Side-chain changes in a minibinder against an RlpA-like double-psi beta-barrel protein

The binder covers a patch of strands and loops, edged by a short helix, on an RlpA-like protein double-psi beta-barrel domain-containing protein from Opisthokonta. This surface mixes small residues with tyrosines and acidic side chains. The 92-residue binder meets it mainly with its second helix, flanked by the first and fourth. All structures here are computed, and every statement about binding is a prediction drawn from them, not a measurement.

Target sequence: MMFTQIATVVAIAAGAAATPVVRQNSGQATYYQASGGTGSCGQQLSDSQMGVAVSSNMGCTSMCGKNVEITSNGNTVSAPVVDCCPSCEENHIDLLPKVFESLGISQSEGVAQVSFTLQ

Starting binder: GLSMEERLSKFFKFLEKKYPAVSELEYRRVFYRIYFFLLKEGYSEEKAEKAAKEIVKFLAKFSEDPELFKLAMRDPRRFIEVLEERGFKLPQ

Here is the predicted structure of the unmutated complex.
Amino acid sequence: MMFTQIATVVAIAAGAAATPVVRQNSGQATYYQASGGTGSCGQQLSDSQMGVAVSSNMGCTSMCGKNVEITSNGNTVSAPVVDCCPSCEENHIDLLPKVFESLGISQSEGVAQVSFTLQ
Amino acid sequence: GLSMEERLSKFFKFLEKKYPAVSELEYRRVFYRIYFFLLKEGYSEEKAEKAAKEIVKFLAKFSEDPELFKLAMRDPRRFIEVLEERGFKLPQ
Repeated sequence: MMFTQIATVVAIAAGAAATPVVRQNSGQATYYQASGGTGSCGQQLSDSQMGVAVSSNMGCTSMCGKNVEITSNGNTVSAPVVDCCPSCEENHIDLLPKVFESLGISQSEGVAQVSFTLQ
Repeated sequence: GLSMEERLSKFFKFLEKKYPAVSELEYRRVFYRIYFFLLKEGYSEEKAEKAAKEIVKFLAKFSEDPELFKLAMRDPRRFIEVLEERGFKLPQ
């Protein structure tokens, strides 16, 4: 019984629907307060605005202003890219406080498992 | 009275000025990751702020090592162990 041969057959078999070509990333959401600091997209960032930082590995500055949809436990929030995170892996998104609150995650958790997709 | 953010603003500006390879926002990002980790470990808010500041101040000496910053964001427990191997002593 060889998984590699089954995977090859799945690539050929019409009945194995490619269940998802999914653009979403599954990973970690963290929280930070920017407190008027200037983000990588050129704006001063307040902690009362919607906004996220995405990994620099994702070509972050070209995504400035584009929306990200973030889902945690069935709650979905849309927020624009306003910053880059050089210390984040591609599956890691860093959230301004308003986004974290809108997802319904306790701020004392500081981190949560999410999925997110770039629009 | 001084809010946590007012105390932190001076601290992060100082770090960026002294160790400019890393921006104020990056120091803030790591601070919050560590701060919330310490709260989950049972630290009071006051102790977590103090310890996280000491951790980030020590980390800033290695501001030209981006892998250490990535570790802090990915796995704070392992990151603190690595700092301790480099001579950091976690405040109790």

Each variant is made from, and compared with, the best design so far, called the incumbent. Changes always name binder residues.

Variant 1. Arg29Trp replaces a helix 2 arginine that forms salt bridges with target Asp83 and Asp94 and rests against target Tyr32 and Cys85. The binder is now predicted to bind far less readily, and the incumbent stays. No reliable bound arrangement emerges. The likely reason is that a bulky, neutral indole leaves both aspartates without their positive partner.

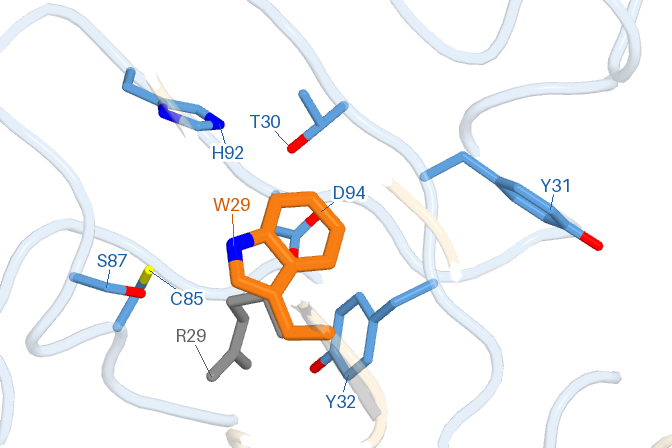
Arg29Trp overlaid on the earlier pose near target Tyr32, Cys85 and Asp94, with the old side chain gray, the new one orange and target residues blue. The close-ups each come from a single predicted structure, whose polar contacts are dashed; some don't hold up in repeat predictions, and the text doesn't count them.

Variant 2. Glu26Lys + Lys70Arg alters two residues that meet target Ser87: Glu26 hydrogen-bonds to it and lies against target Pro86, while Lys70 touches it from helix 4. Following these changes, modelled binding is greatly impaired, and neither is kept. The complex has no dependable pose. Lysine cannot accept hydrogen bonds as glutamate does, which makes position 26 the likelier cause, though the effects are not separated.

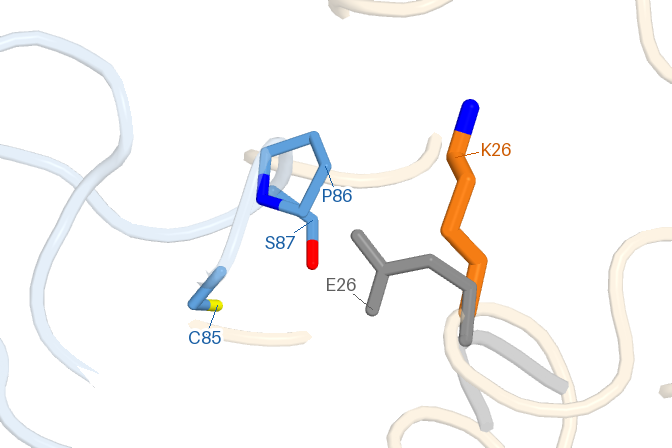
Glu26Lys overlaid on the earlier pose beside target Cys85, Pro86 and Ser87.

Variant 3. Leu25His + Arg29Tyr replaces the leucine lying on target Ala34 and Gly37 and the arginine that bridges the aspartates. Predicted binding after these changes is reduced, and the incumbent stands. The binder's placement is again uncertain. Tyrosine can donate a hydrogen bond but lacks the charge that probably matters here; the histidine's share is unknown.

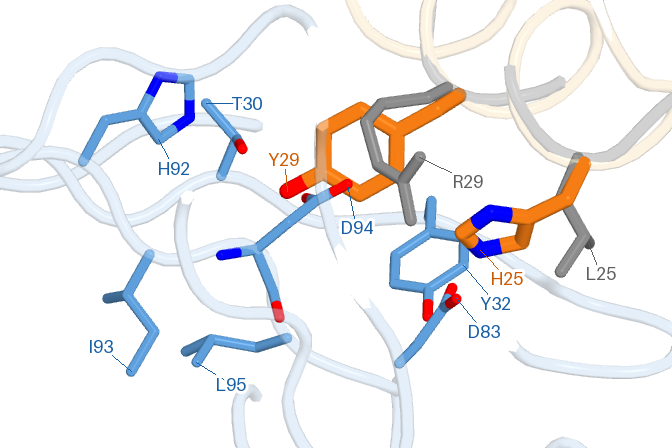
Leu25His + Arg29Tyr overlaid on the earlier pose near target Tyr32, Asp83 and Asp94.

Variant 4. Ser9Asn + Phe36His + Phe62Tyr changes two residues with no lasting target contact, along with Phe36, which touches target Tyr31, Gln107, Ser108 and Gly110. Predicted affinity is higher, and this variant becomes the incumbent. His36 hydrogen-bonds to target Tyr31 and still meets Gly110, Asn9 grazes target Ser35, and Tyr62 stays clear. Nearby contacts shift, with Leu25 trading target Gly37 for Tyr32. A polar ring may suit this edge of the site, but no single change can take the credit.

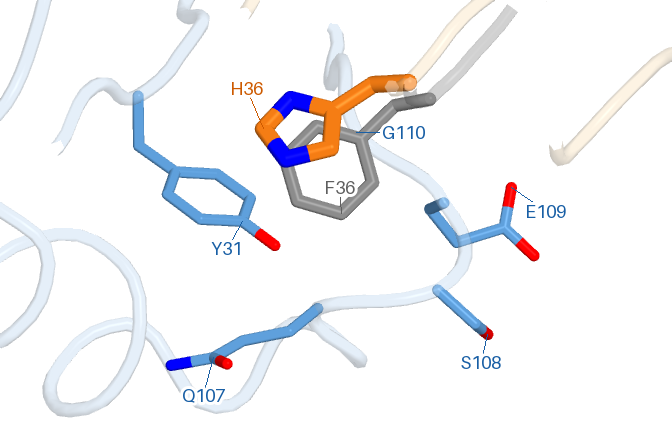
Phe36His with target Tyr31 and the stretch from Gln107 to Gly110.

Variant 5. Tyr32Trp + Tyr43Trp replaces binder Tyr32, which lies against target Tyr32 and Gln33 and hydrogen-bonds to the latter, and a loop tyrosine away from the interface. The binder is expected to bind more readily, so both changes carry forward. Trp32 keeps both neighbours and bonds to the backbone of target Gln33, although binder Glu5 and Arg28 lose hydrogen bonds to target Ser35. Trp43 makes no lasting contact. The broader ring at position 32 is a plausible explanation, but it is not tested alone.

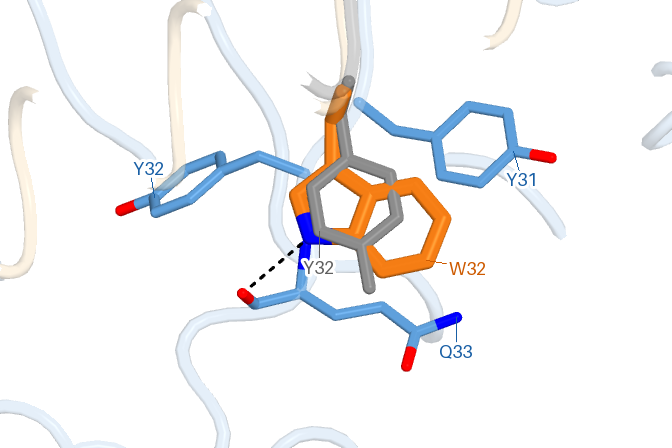
Binder Tyr32Trp with target Tyr31, Tyr32 and Gln33.

Variant 6. Glu26Thr shortens the side chain that rests on target Pro86 and hydrogen-bonds to Ser87. The complex shows severely impaired binding in the prediction, and Glu26 stays. Threonine only brushes those two residues. Although polar, it appears too short to reach the loop.

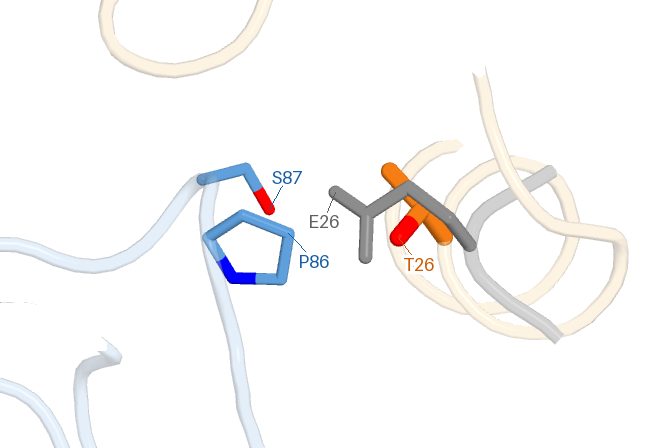
Glu26Thr beside target Pro86 and Ser87.

Variant 7. Arg28Trp replaces an arginine that lies against target Ala34. Computed binding after this change is sharply reduced, and the variant is dropped. Trp28 makes only glancing contact with target Gln33 and Ser35. Binder Trp32 also loses its backbone hydrogen bond, and binder Arg33 its contact with target Thr30. The rigid ring seems to fit this loop poorly and unsettle its neighbours.

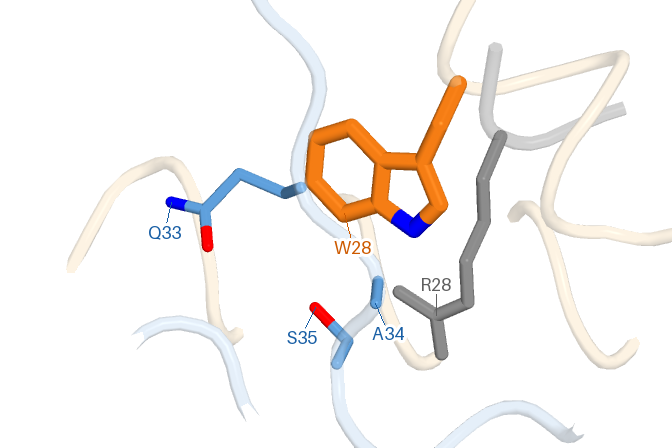
Arg28Trp with target Gln33, Ala34 and Ser35.

Variant 8. Arg28Lys exchanges the same arginine, on target Ala34, for another positive residue. Predicted affinity is higher, making this the new incumbent. Lys28 keeps the contact and hydrogen-bonds to the backbone of target Ala34 and Ser35. Binder Asn9 gains a bond to that serine's backbone, and binder Lys40 settles against target Glu109. A compact amine on a flexible chain probably reaches the loop's carbonyls more easily than guanidinium or indole can.

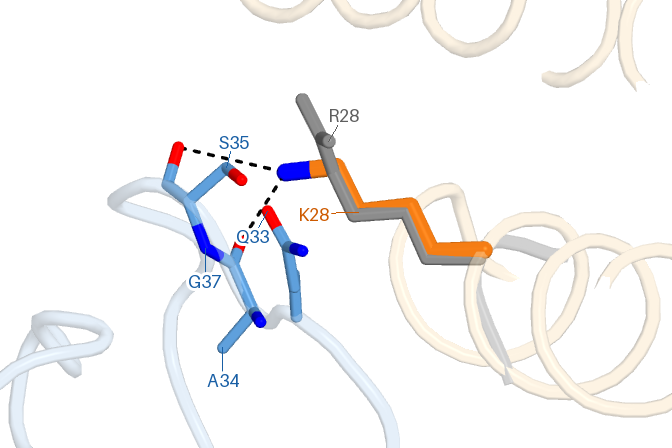
Arg28Lys with target Gln33, Ala34, Ser35 and Gly37.

Variant 9. Leu25Met replaces a leucine that now touches target Tyr32 and Ala34. The binder is predicted to bind more readily, and Met25 joins the incumbent. It retains both contacts and extends to target Gly37 and Thr38. The longer, unbranched nonpolar chain seems better able to follow this surface of small residues.

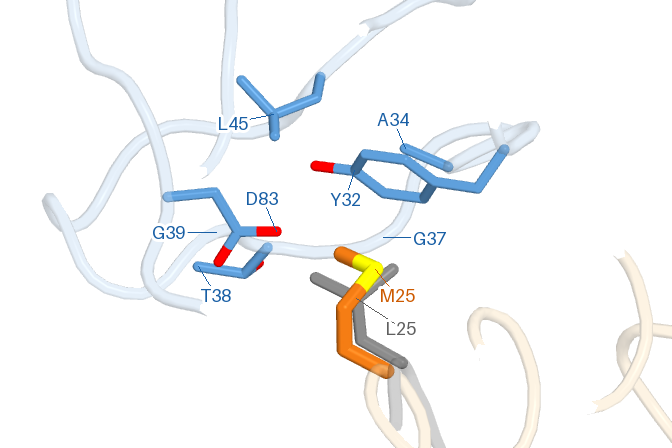
Leu25Met with target Tyr32, Ala34, Gly37 and Thr38.

Variant 10. Arg74Lys changes the helix 4 residue that forms a salt bridge with target Glu89. Modelled binding is essentially unchanged, and the incumbent keeps Arg74. Lysine preserves the bridge and lies against the glutamate, suggesting that either long, positive side chain serves.

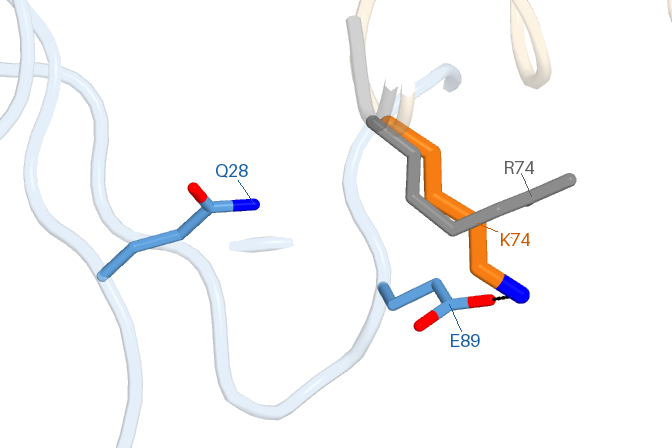
Arg74Lys with target Gln28 and Glu89.

Variant 11. Lys70Thr removes a lysine that touches target Ser87. Predicted binding afterwards is about the same, and the change is not adopted. Thr70 meets target Glu89 instead, while binder Glu26 regains a hydrogen bond to the backbone of target Ser87. Position 70 apparently needs neither length nor charge.

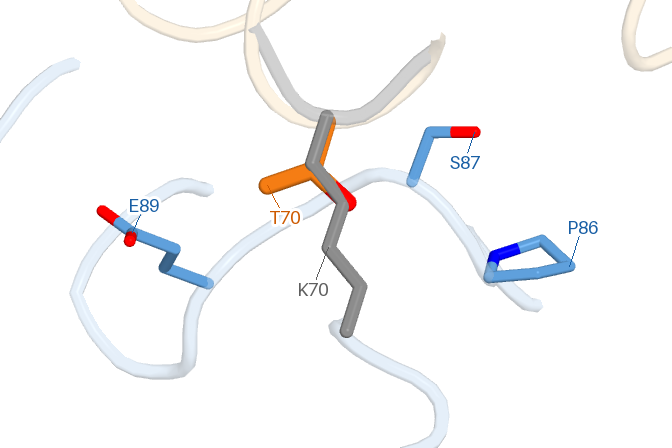
Lys70Thr with target Pro86, Ser87 and Glu89.

Variant 12. Glu5Arg + Met25Gln + Arg33Lys replaces the glutamate on target Ser35, the methionine spanning target Tyr32, Ala34, Gly37 and Thr38, and the arginine on target Thr30. Expected affinity is far lower, and the incumbent holds. Gln25 keeps only target Ala34 and Gly37, Arg5 makes fleeting contacts, and binder Trp32 loses its backbone hydrogen bond. New bonds from Lys33 to target Gln28 and from binder Arg29 to target Tyr32 do not compensate. Lost nonpolar coverage at position 25 may contribute, though any of the changes could be responsible.

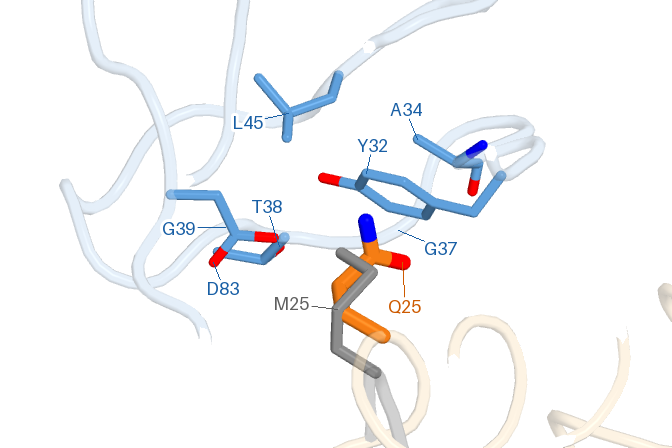
Met25Gln with target Tyr32, Ala34, Gly37 and Thr38.

Variant 13. Arg29Lys + Arg33Lys + Lys70Val alters the residues on target Thr30 (Arg33) and Ser87 (Lys70), plus Arg29, which now bonds to the backbone of target Cys84 as well as bridging both aspartates. The binder is predicted to bind much less readily, so none is kept. No trustworthy pose is found. Lysine retains the charge at position 29 but may be unable to serve so many partners at once. Arg33Lys, shared with variant 12, is also a possible cause.

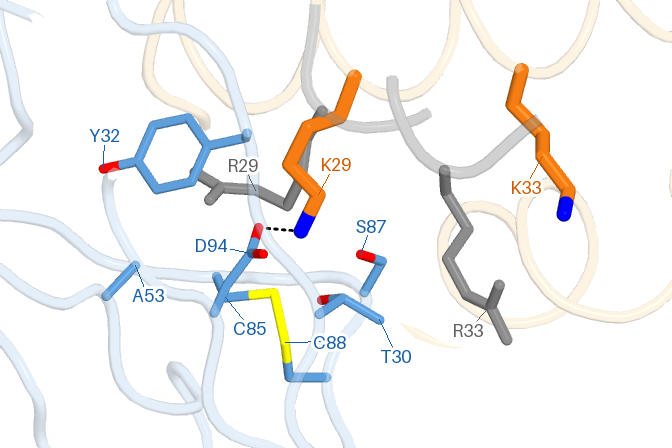
Arg29Lys + Arg33Lys overlaid on the earlier pose near target Thr30, Tyr32, Cys85 and Asp94.

Variant 14. Glu26Met puts a nonpolar chain in place of the glutamate that touches target Pro86 and bonds to Ser87. The modelled complex shows impaired binding, and Glu26 remains. Methionine lies along target Cys85, Pro86 and Ser87 but makes no hydrogen bond. Reach alone seems insufficient here.

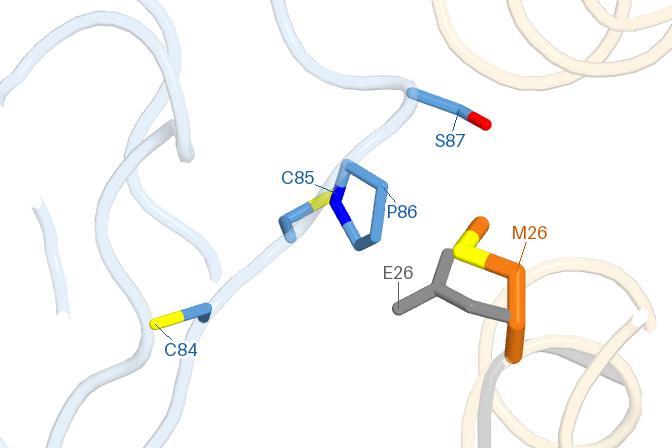
Glu26Met beside the target stretch from Cys84 to Ser87.

Variant 15. Glu26Gln converts the same glutamate, on target Pro86 and Ser87, to its neutral amide. Computed binding after this change is about level, and the incumbent stays. Gln26 keeps the proline contact and hydrogen-bonds to the backbone of target Cys84 instead. With the threonine and methionine results, this suggests that length and a hydrogen bond matter more than negative charge.

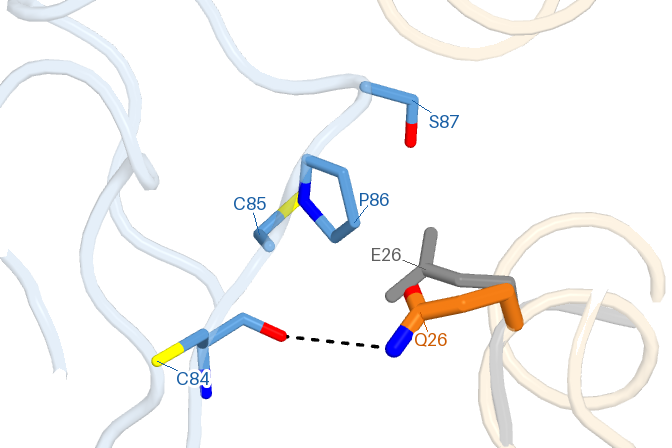
Glu26Gln with target Cys84, Cys85, Pro86 and Ser87.

Variant 16. Glu26Met + Arg74His replaces both the glutamate bonded to target Ser87 and the arginine paired with target Glu89. Predicted affinity is far lower, and neither change is retained. Met26 makes the same contacts as in variant 14, while His74 has no lasting hold on the target. The drop exceeds that for Glu26Met alone, which points to a cost for losing the salt bridge to a shorter, largely neutral residue.

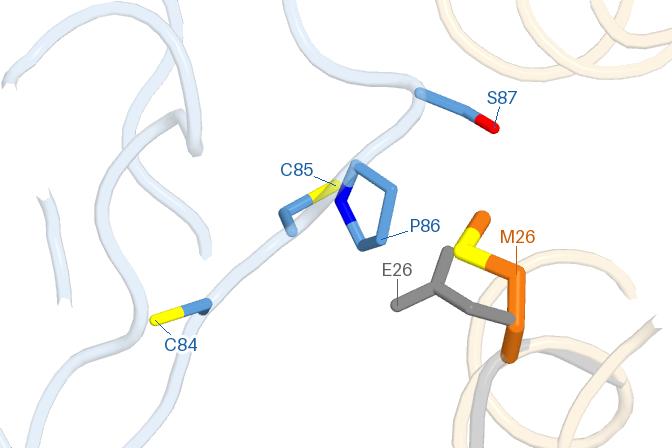
Glu26Met with target Cys84, Cys85, Pro86 and Ser87.

The best design overall is variant 9, carrying Ser9Asn + Leu25Met + Arg28Lys + Tyr32Trp + Phe36His + Tyr43Trp + Phe62Tyr. Its interface is modelled with confidence, and its predicted binding is far better than that of the starting design.

Final binder: GLSMEERLNKFFKFLEKKYPAVSEMEYKRVFWRIYHFLLKEGWSEEKAEKAAKEIVKFLAKYSEDPELFKLAMRDPRRFIEVLEERGFKLPQ

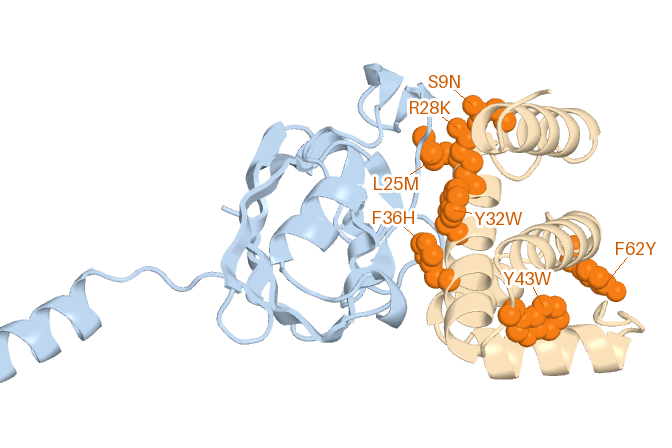
The final complex, with the target pale blue, the binder pale orange and side chains that differ from the start shown as orange spheres.

The predictions favor an interface centred on binder Arg29, paired with target Asp83 and Asp94; every variant lacking it fares worse. On one side, they favor flexible, nonpolar methionine at position 25 over target Tyr32, Ala34, Gly37 and Thr38, and lysine at 28 to bond with the loop backbone. On the other, they favor glutamate or glutamine at 26 beside target Pro86, and arginine or lysine at 74 for target Glu89. Binder Trp32, His36 and Asn9 fit this surface, though each is supported only in combination, and position 70 accepts lysine or threonine. The predictions argue against aromatic rings at 28 or 29, a short or nonpolar side chain at 26 and, less directly, loss of the positive charge at 74.